# Substitutions in a nanobody against a Macrococcus DUF1934 family protein

The target was a DUF1934 family protein from Macrococcus: MNVWVTTEQKVDQNNEVKTYRNEVEGTLKQRRVPYISYTEVLDAEQVEVRVKMDIEGIRITRHGAIRMDFLFVYGTTTQNVYTTPAGRSVMDVTTTKLDYKAWDSGGRLVIHYKLSEHGADLGQFKYQLDYKEITI

The starting nanobody, numbered sequentially along its chain, was: EVQLVESGGGVVQPGGSLRLSCAASGFILSNYIMYWYRQAAGIERELIASIFISGIINYVDSVKGRFTISRDNSENTMYLQMNSLRAEDTGLYYCATIRFLGLFVEDVWGQGTLVTVSS

Here is the predicted structure of the unmutated complex.
């Protein structure tokens, strides 16, 4: 199913709050779990994003120059691998809110989380993904 | 607000040494992955050294044993000590970082400092 995907990332770092928005066409597939795919363009690079709404949690992967595979589990700190030009490392993700609602023509995913690496606080984040069926 | 400023470049003879500095403002340098890149004329930028948040350090083979990356958290500054310099090390040297903005990442680059190795 073709969908309009709207993403909003609120970033609380260095005593500043910034909001990043994107709107793009993507796909929703209903396999074992709901699965959204879309492509973002950042500085002329294509970034492939996949969002899986699993029973265990929400898994989001980004495939670009930086590769990220993050699992969000409510009330839990997960250890998640990312890959940069310099190599692989691990990011701690603490999920403080995780809410997914779906209806006939769309859905909304909300994730509140914190990032850290070896005790270094990288900030607090609020992610929202909305999708709507594209009708002809 | 978020800036990286390189300094310490100059002209040096082969076999000489230089110490580059990368001063960060608007963020705590040790909370991010820091990189040194270089660019020779007519060539793409190449990664030469990196230091992870964890403190793990990587070098490319061409600089291993000659270059040393370090950081000083009290000065919010990263360094590149370059020893046994060669003509092929001539180029513009950049420091860079990757900021994690949640599921979004942002690159920050300095303006570069020129290193010339010539007799």
């Amino acid at each position: 199913m073709n969908v309009w995907v709207t993403t909003e990332q609120k970033v609380d770092q260095n005593n500043e709050v910034k909001t990043y928005r994107n709107e793009v066409e993507g796909t929703l597939k209903q396999r074992r779990v709901p699965y959204i795919s879309y492509t973002e363009v950042l500085d002329a690079e294509q970034v492939e994003v996949r969002v899986k709404m699993d029973i265990e949690g929400i898994r989001i992967t980004r495939h670009g120059a930086i590769r990220m595979d993050f699992l969000f589990v409510y009330g839990t700190t997960t250890q998640n691998v990312y890959t940069t030009p310099a190599g692989r490392s691990v990011m701690d993700v603490t999920t403080t809110k995780l809410d997914y609602k779906a209806w006939d023509s769309g859905g909304r995913l909300v994730i509140h989380y914190k990032l850290s690496e070896h005790g270094a606080d990288l900030g607090q984040f609020k992610y929202q993904l909305d999708y709507k069926e594209i009708t002809i | 607000e978020v800036q990286l400023v390189e300094s310490g470049g100059g002209v040096v003879q082969p076999g000489g040494s230089l110490r580059l500095s990368c001063a960060a403002s608007g963020f705590i340098l040790s909370n991010y992955i820091m990189y040194w890149y270089r660019q020779a004329a007519g060539i793409e930028r190449e990664l030469i050294a990196s230091i992870f948040i964890s403190g793990i350090i990587n070098y490319v083979d061409s600089v291993k044993g000659r270059f040393t990356i370090s950081r000083d958290n009290s000065e919010n500054t990263m360094y590149l000590q370059m020893n046994s310099l060669r003509a092929e090390d001539t180029g513009l040297y950049y420091c860079a970082t990757i900021r994690f903005l949640g599921l979004f990442v942002e690159d920050v680059w300095g303006q570069g400092t020129l290193v010339t190795v010539s007799s």

All structures and binding outcomes described here were computational predictions, and none was measured experimentally.

## G26N, F52S and G102Y

The first candidate combined G26N in CDR1, F52S in CDR2 and G102Y in CDR3. In the starting design, which served as the reference, G26 grazed target N14, F52 rested against target A86 and S89, and G102 lay close to target Q9, M68, Y113, L115 and F125.

The binder bearing these substitutions was predicted to underperform the reference and was dropped. It could not be placed reliably on the target. Tyrosine may have been too large for the space around G102, although its effect was not isolated.

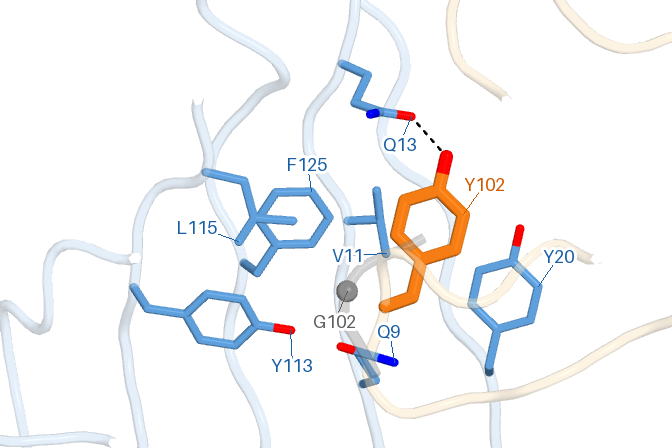
G102Y is shown with target Q9, Y113, L115 and F125, with the old residue gray, the new one orange and the target residues blue. The close-ups each come from a single predicted structure, whose polar contacts are dashed; the description keeps to bonds found in a majority of the models.

## I53Y and I98W

Two isoleucines became aromatic in I53Y and I98W. In CDR2, I53 had contacted target E117 and L122, while I98 in CDR3 had contacted target I66 and T84.

Carrying both, the candidate was probably a weaker binder than the reference, according to the prediction, and was set aside. No dependable binding mode emerged, so crowding by the larger rings remained a conjecture.

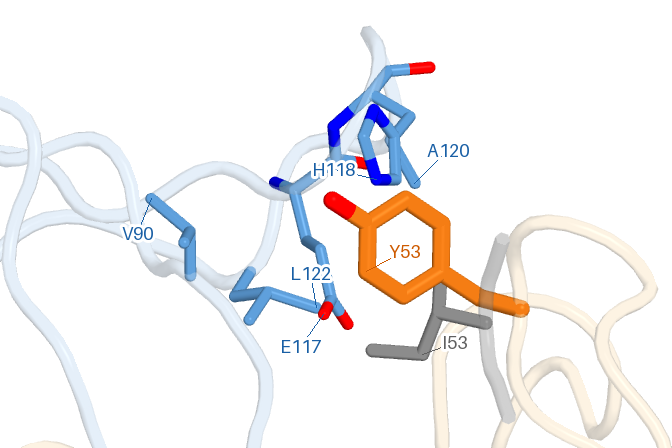
I53Y is overlaid on the reference pose beside target E117, H118 and L122.

## F52L, I53H and L101W

In CDR2, F52L and I53H altered the residues facing target A86 and S89, and E117 and L122, respectively. In CDR3, L101W enlarged a leucine lying against target V11 and Y20.

The changes seemed to hurt predicted binding, and the reference stood. The modelled complex was too uncertain to show which substitution was responsible.

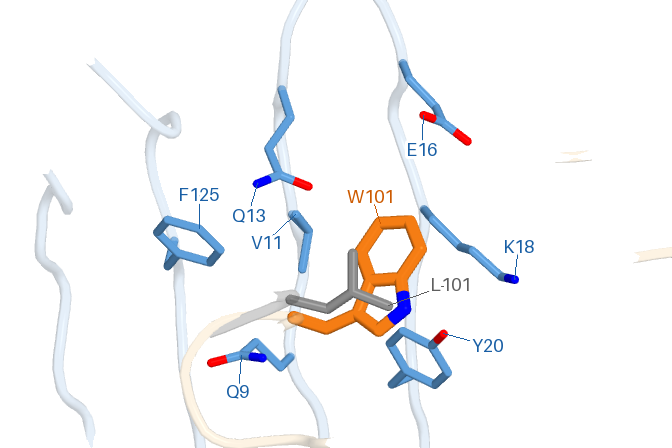
L101W is shown among target Q9, V11, Q13 and Y20.

## L29F and F104N

L29F replaced a CDR1 residue with no persistent target contact. F104N put a small amide in place of a CDR3 ring that had leaned on target Y20 and L42.

The candidate outperformed the reference in predicted binding and replaced it. F29 likewise made no lasting contact, and N104 only brushed target E40, R62 and M68. Binder N31 gained a hydrogen bond to the backbone of target D121, while those from binder Y35 to target T84 and from the L103 backbone to target Q9 disappeared. An amide may have suited the charged surroundings better than a ring, but F29 could also have acted indirectly.

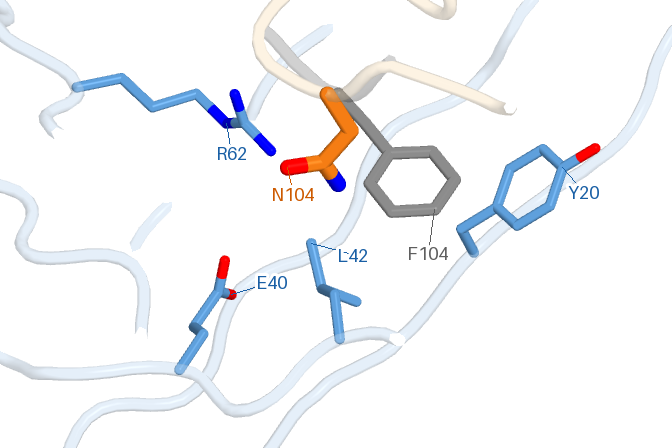
F104N is shown with target Y20, E40, L42 and R62.

## S54D and L103I

S54D added a charge where CDR2 met target H118. L103I reshaped a CDR3 leucine nestled among target I60, F70, F72 and Y127, whose backbone formed hydrogen bonds to target R62 and Y113.

With this pair, the candidate was expected to bind much like the reference, which was retained. D54 only skimmed H118, and I103 lost F70 and the bond to R62. Binder I33 and F52 also parted from target Y82 and S89, respectively. Isoleucine presumably preserved enough of the hydrophobic fit.

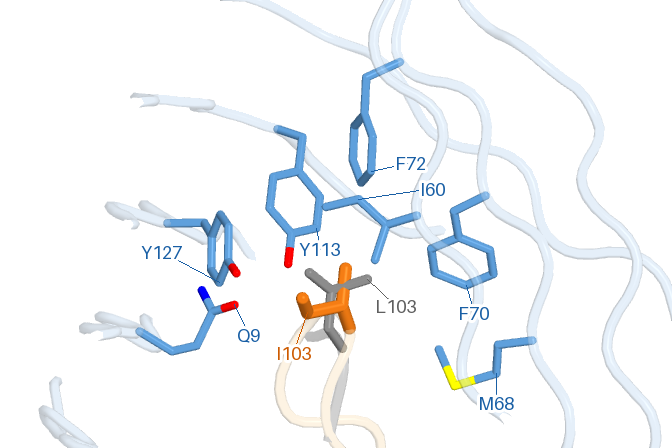
L103I is shown among target I60, F70, F72, Y113 and Y127.

## V105I

V105I added a single methylene group to the CDR3 valine that contacted target I66.

The substitution appeared to weaken computed binding and was not kept. The nanobody no longer had a well-defined position on the target, which suggested that even a little extra bulk was unwelcome here.

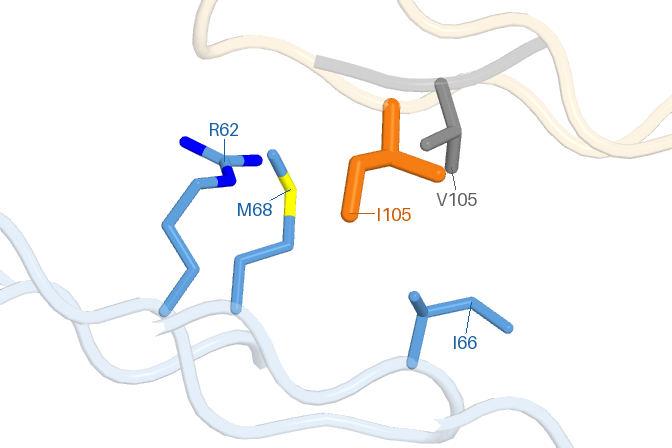
V105I is shown beside target R62, I66 and M68.

## R99I and L101N

Within CDR3, R99I removed an arginine that hydrogen-bonded to target Q13 but lay near the similarly charged target K18. L101N made the side chain against target V11 and Y20 polar.

The binder bearing both fell short of the reference in the prediction and was discarded. I99 hardly reached Q13, while N101 contacted and hydrogen-bonded to Y20 but left V11. Binder I28 and Y32 gained hydrogen bonds to target N14, whereas I33 lost target Y82 and F52 lost target A86. The new polar contacts apparently did not repay the losses.

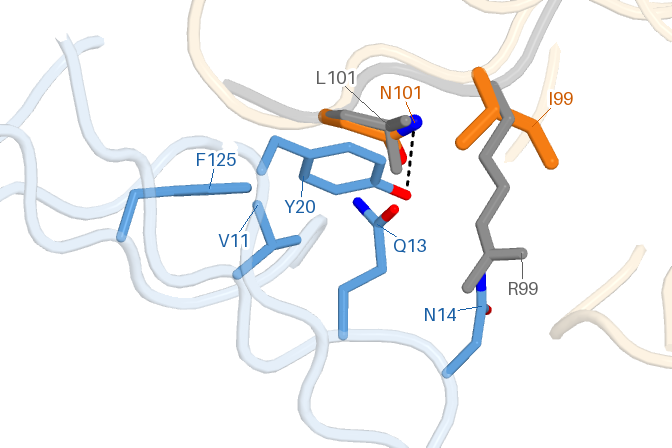
L101N and R99I are shown with target V11, Q13, N14 and Y20.

## N31K and F100L

N31K changed a CDR1 residue that touched target A120 and hydrogen-bonded to the D121 backbone. F100L removed a CDR3 ring lying against target M68, Y82 and M91, at a position whose backbone bonded to target Q13.

Carrying these substitutions, the candidate was predicted to be the weaker binder, and neither was adopted. Its placement was unresolved, leaving the loss of either the ring or the amide as a plausible cause.

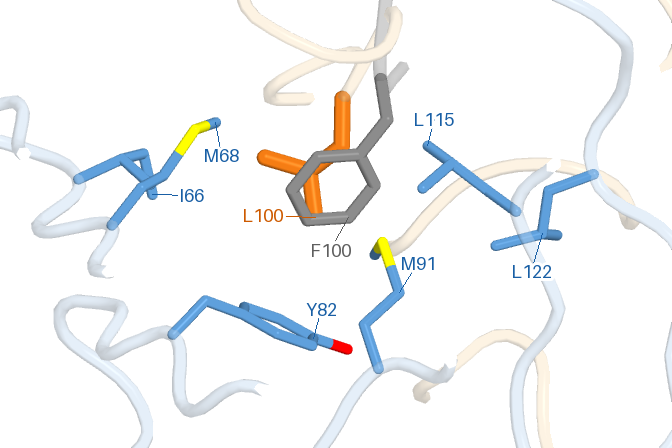
F100L is shown with target I66, M68, Y82 and M91.

## N31Y, F52L and L101I

This candidate altered each CDR, through N31Y, F52L and L101I. On the target, N31 had engaged A120 and D121, F52 had met A86 and S89, and L101 had covered V11 and Y20.

The combination seemed to impair modelled binding, so the reference was unchanged. Without a trustworthy complex, the contacts offered no explanation.

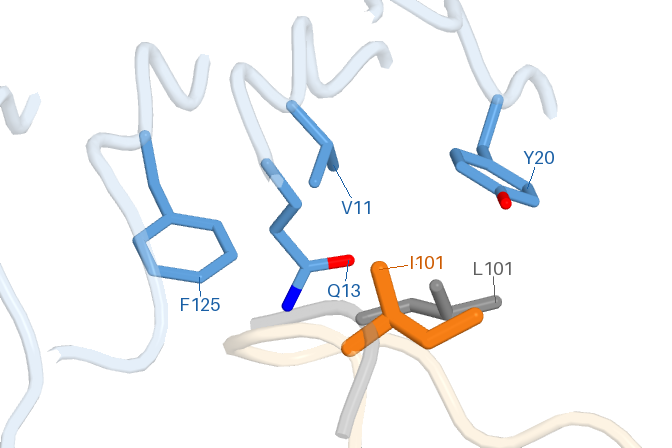
L101I is shown with target V11, Q13, Y20 and F125.

## I28T, N104L and V105T

I28T affected a CDR1 residue with no stable target contact. In CDR3, N104L replaced the amide loosely touching target E40, R62 and M68, and V105T introduced a hydroxyl beside target I66.

The binder bearing all three was predicted to outperform the reference and succeeded it. T28 stayed unengaged, L104 settled against target Q9 and Y20, T105 kept I66, and binder L103 gained packing against target R62. Leucine may have recovered useful contact with Y20 while threonine preserved the size of valine, but their contributions could not be separated.

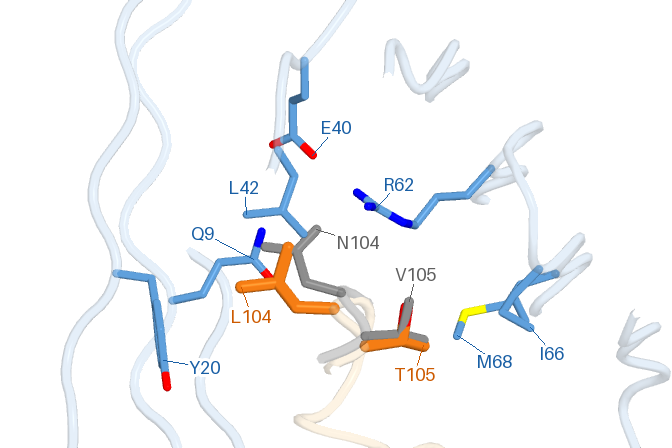
N104L and V105T are shown with target Q9, Y20, R62 and I66.

## L101P and L104N

L101P and L104N replaced two CDR3 leucines that shared target Y20, the former also touching target V11 and the latter target Q9.

Carrying them, the candidate was probably a far weaker binder by prediction, and it was rejected. Both new residues nevertheless kept Y20 and hydrogen-bonded to Q9, P101 through its backbone while also retaining V11. The CDR2 contacts shifted, and binder R99 lost its bond to target Q13. These contacts hardly explained so large a decline, and proline may have strained the loop.

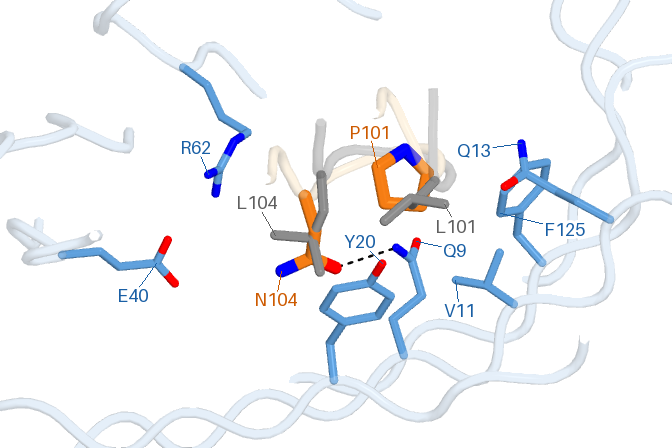
L101P and L104N are shown with target Q9, V11, Q13 and Y20.

## L104Y, T105I and D107E

L104Y, T105I and D107E each enlarged a CDR3 side chain. L104 had contacted target Q9 and Y20, T105 had contacted target I66, and D107 had lacked a regular partner.

The changes seemed to hurt predicted affinity and were not carried forward. On the target, Y104 hydrogen-bonded to T7 and E40 and lay against Q9 and R62, I105 met I66 and M68, and E107 grazed I66. Binder L103 regained its backbone bond to target Q9 but lost its packing against R62, and binder N58 lost its bond to the target A86 backbone. The added bulk may have disturbed the fit, consistent with V105I alone.

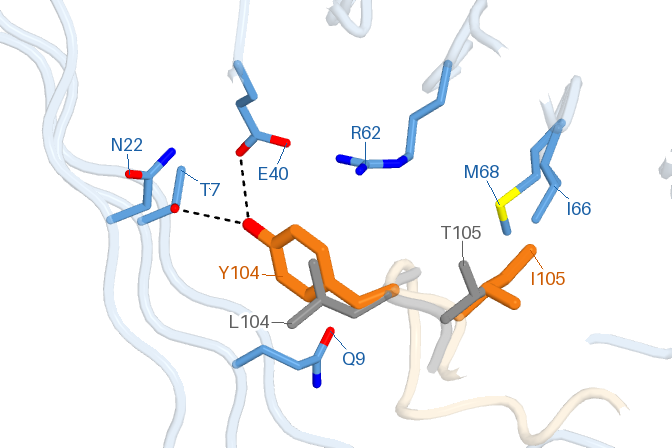
L104Y and T105I are shown with target T7, Q9, E40, R62, I66 and M68.

## I98N

I98N exchanged the CDR3 isoleucine between target I66 and T84 for a polar residue.

The binder bearing I98N surpassed the reference in computed binding and became the new reference. N98 kept only I66, while binder I53 reached target L122 and F100 reached target I66. The bond from R99 to target Q13 and the packing of L103 against target R62 were lost. The slightly smaller side chain may have let the loops settle more favorably, although the contacts gave no clear explanation.

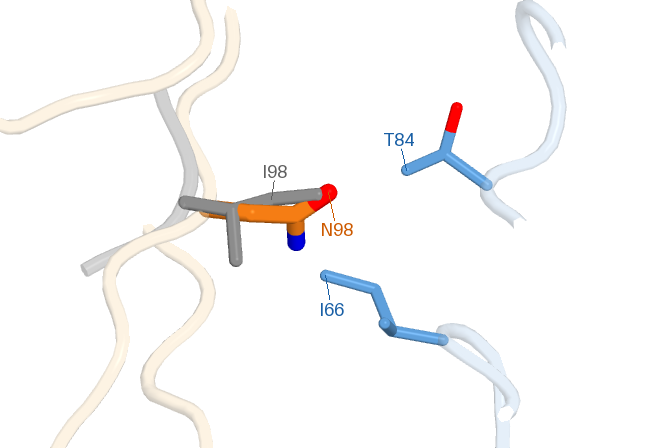
I98N is shown with target I66 and T84.

## L101P

L101P was next made alone, replacing the CDR3 leucine that now rested on target V11.

Carrying this proline, the candidate was expected to be a much weaker binder than the reference and was abandoned. No reliable complex was obtained. Proline restricts the backbone and removes its amide hydrogen, so a distorted loop could account for both large declines involving L101P.

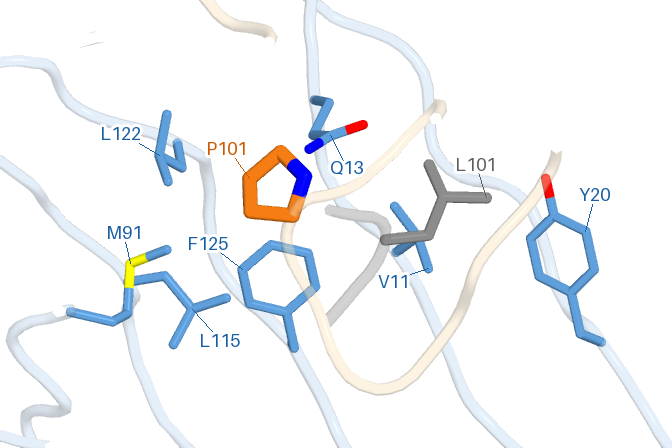
L101P is overlaid on the reference pose near target V11, Q13 and Y20.

## T28I, I53V and N98I

T28I restored isoleucine at an unengaged CDR1 position, and N98I did so in CDR3 beside target I66. I53V shortened the CDR2 residue contacting target E117 and L122.

The substitutions appeared to reduce modelled binding, and the reference was kept. I28 and V53 only brushed target N14 and H118, respectively. I98 regained target T84 and binder N31 met target A120, but F100 lost target I66 and F52 lost target G87. Reversal of I98N was a likely contributor, given its earlier effect alone.

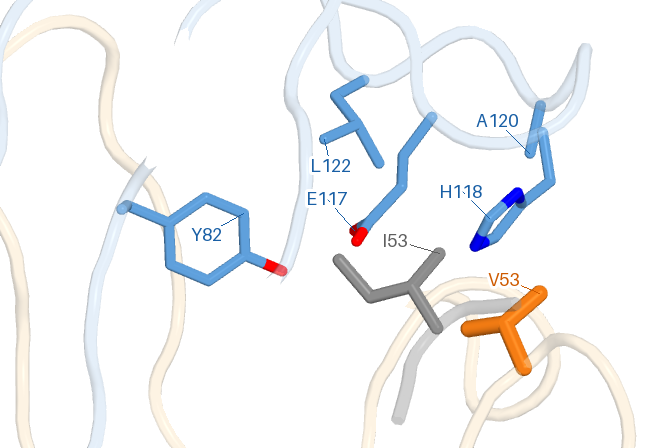
I53V is shown with target E117, H118, A120 and L122.

## Y32P, I53V and L104D

Y32P replaced a CDR1 tyrosine with no sustained target contact. It accompanied I53V, at the CDR2 contact with target E117 and L122, and L104D, at the CDR3 contact with target Q9 and Y20.

The binder bearing these substitutions was predicted to outperform the reference and took its place. P32 lay against target M91 and L122, V53 kept E117, and D104 formed a salt bridge with target R62 despite the nearby negative charge of target E40. Binder I33 moved from target Y82 to T84, Y35 gained target P85 and F52 gained Y82, while N31 lost target D121 and L122. The salt bridge and the proline contacts may both have helped, but neither was tested alone.

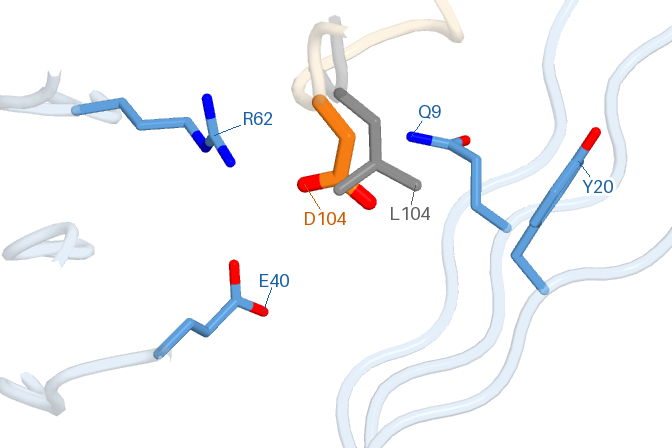
L104D is shown with target Q9, Y20, E40 and R62.

## I28T, L29F, Y32P, I53V, I98N, F104D and V105T together

The best design carried these seven substitutions. It had a confidently modelled interface and was predicted to bind far better than the starting nanobody.

Its sequence was: EVQLVESGGGVVQPGGSLRLSCAASGFTFSNPIMYWYRQAAGIERELIASIFVSGIINYVDSVKGRFTISRDNSENTMYLQMNSLRAEDTGLYYCATNRFLGLDTEDVWGQGTLVTVSS

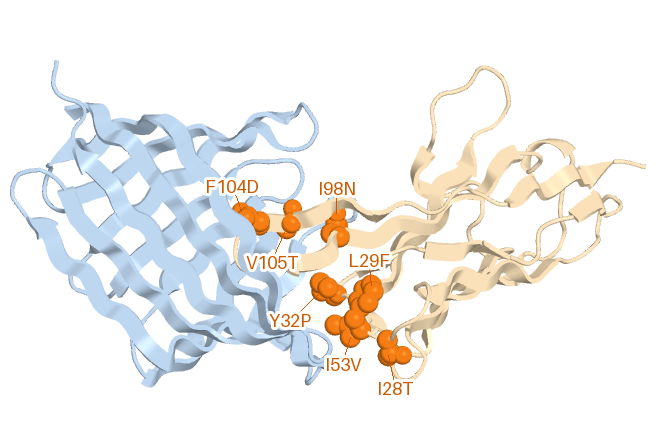
The whole final complex is shown with the target pale blue, the binder pale orange and the side chains that differ from the start as orange spheres.

The predictions favored an interface centered on hydrophobic CDR3 residues. An aromatic F100 covered target I66, M68, Y82 and M91, leucine at 101 met target V11 and Y20, and leucine at 103 sat among target I60, F72 and Y127, where isoleucine also seemed tolerable. Hydrogen bonds from the loop backbone to target Q13, R62 and Y113 accompanied this packing.

Around that core, the preferred binder residues were compact and polar: asparagine at 98 and threonine at 105 beside target I66, and aspartate at 104 facing target R62. Only I98N showed its benefit in isolation. Elsewhere, the favored design placed P32 against target M91 and L122 and a small aliphatic residue at 53 against target E117, while I33, Y35, L47, F52 and N58 engaged the target stretch from Y82 to S89.

The predictions most clearly disfavored proline at 101, followed by isoleucine at 105. Candidates that otherwise replaced L101, removed the ring at 52 or 100, or introduced one at 53, 98, 102 or 104 also fared worse, although each carried several substitutions. Additional hydrogen bonds did not by themselves ensure stronger predicted binding.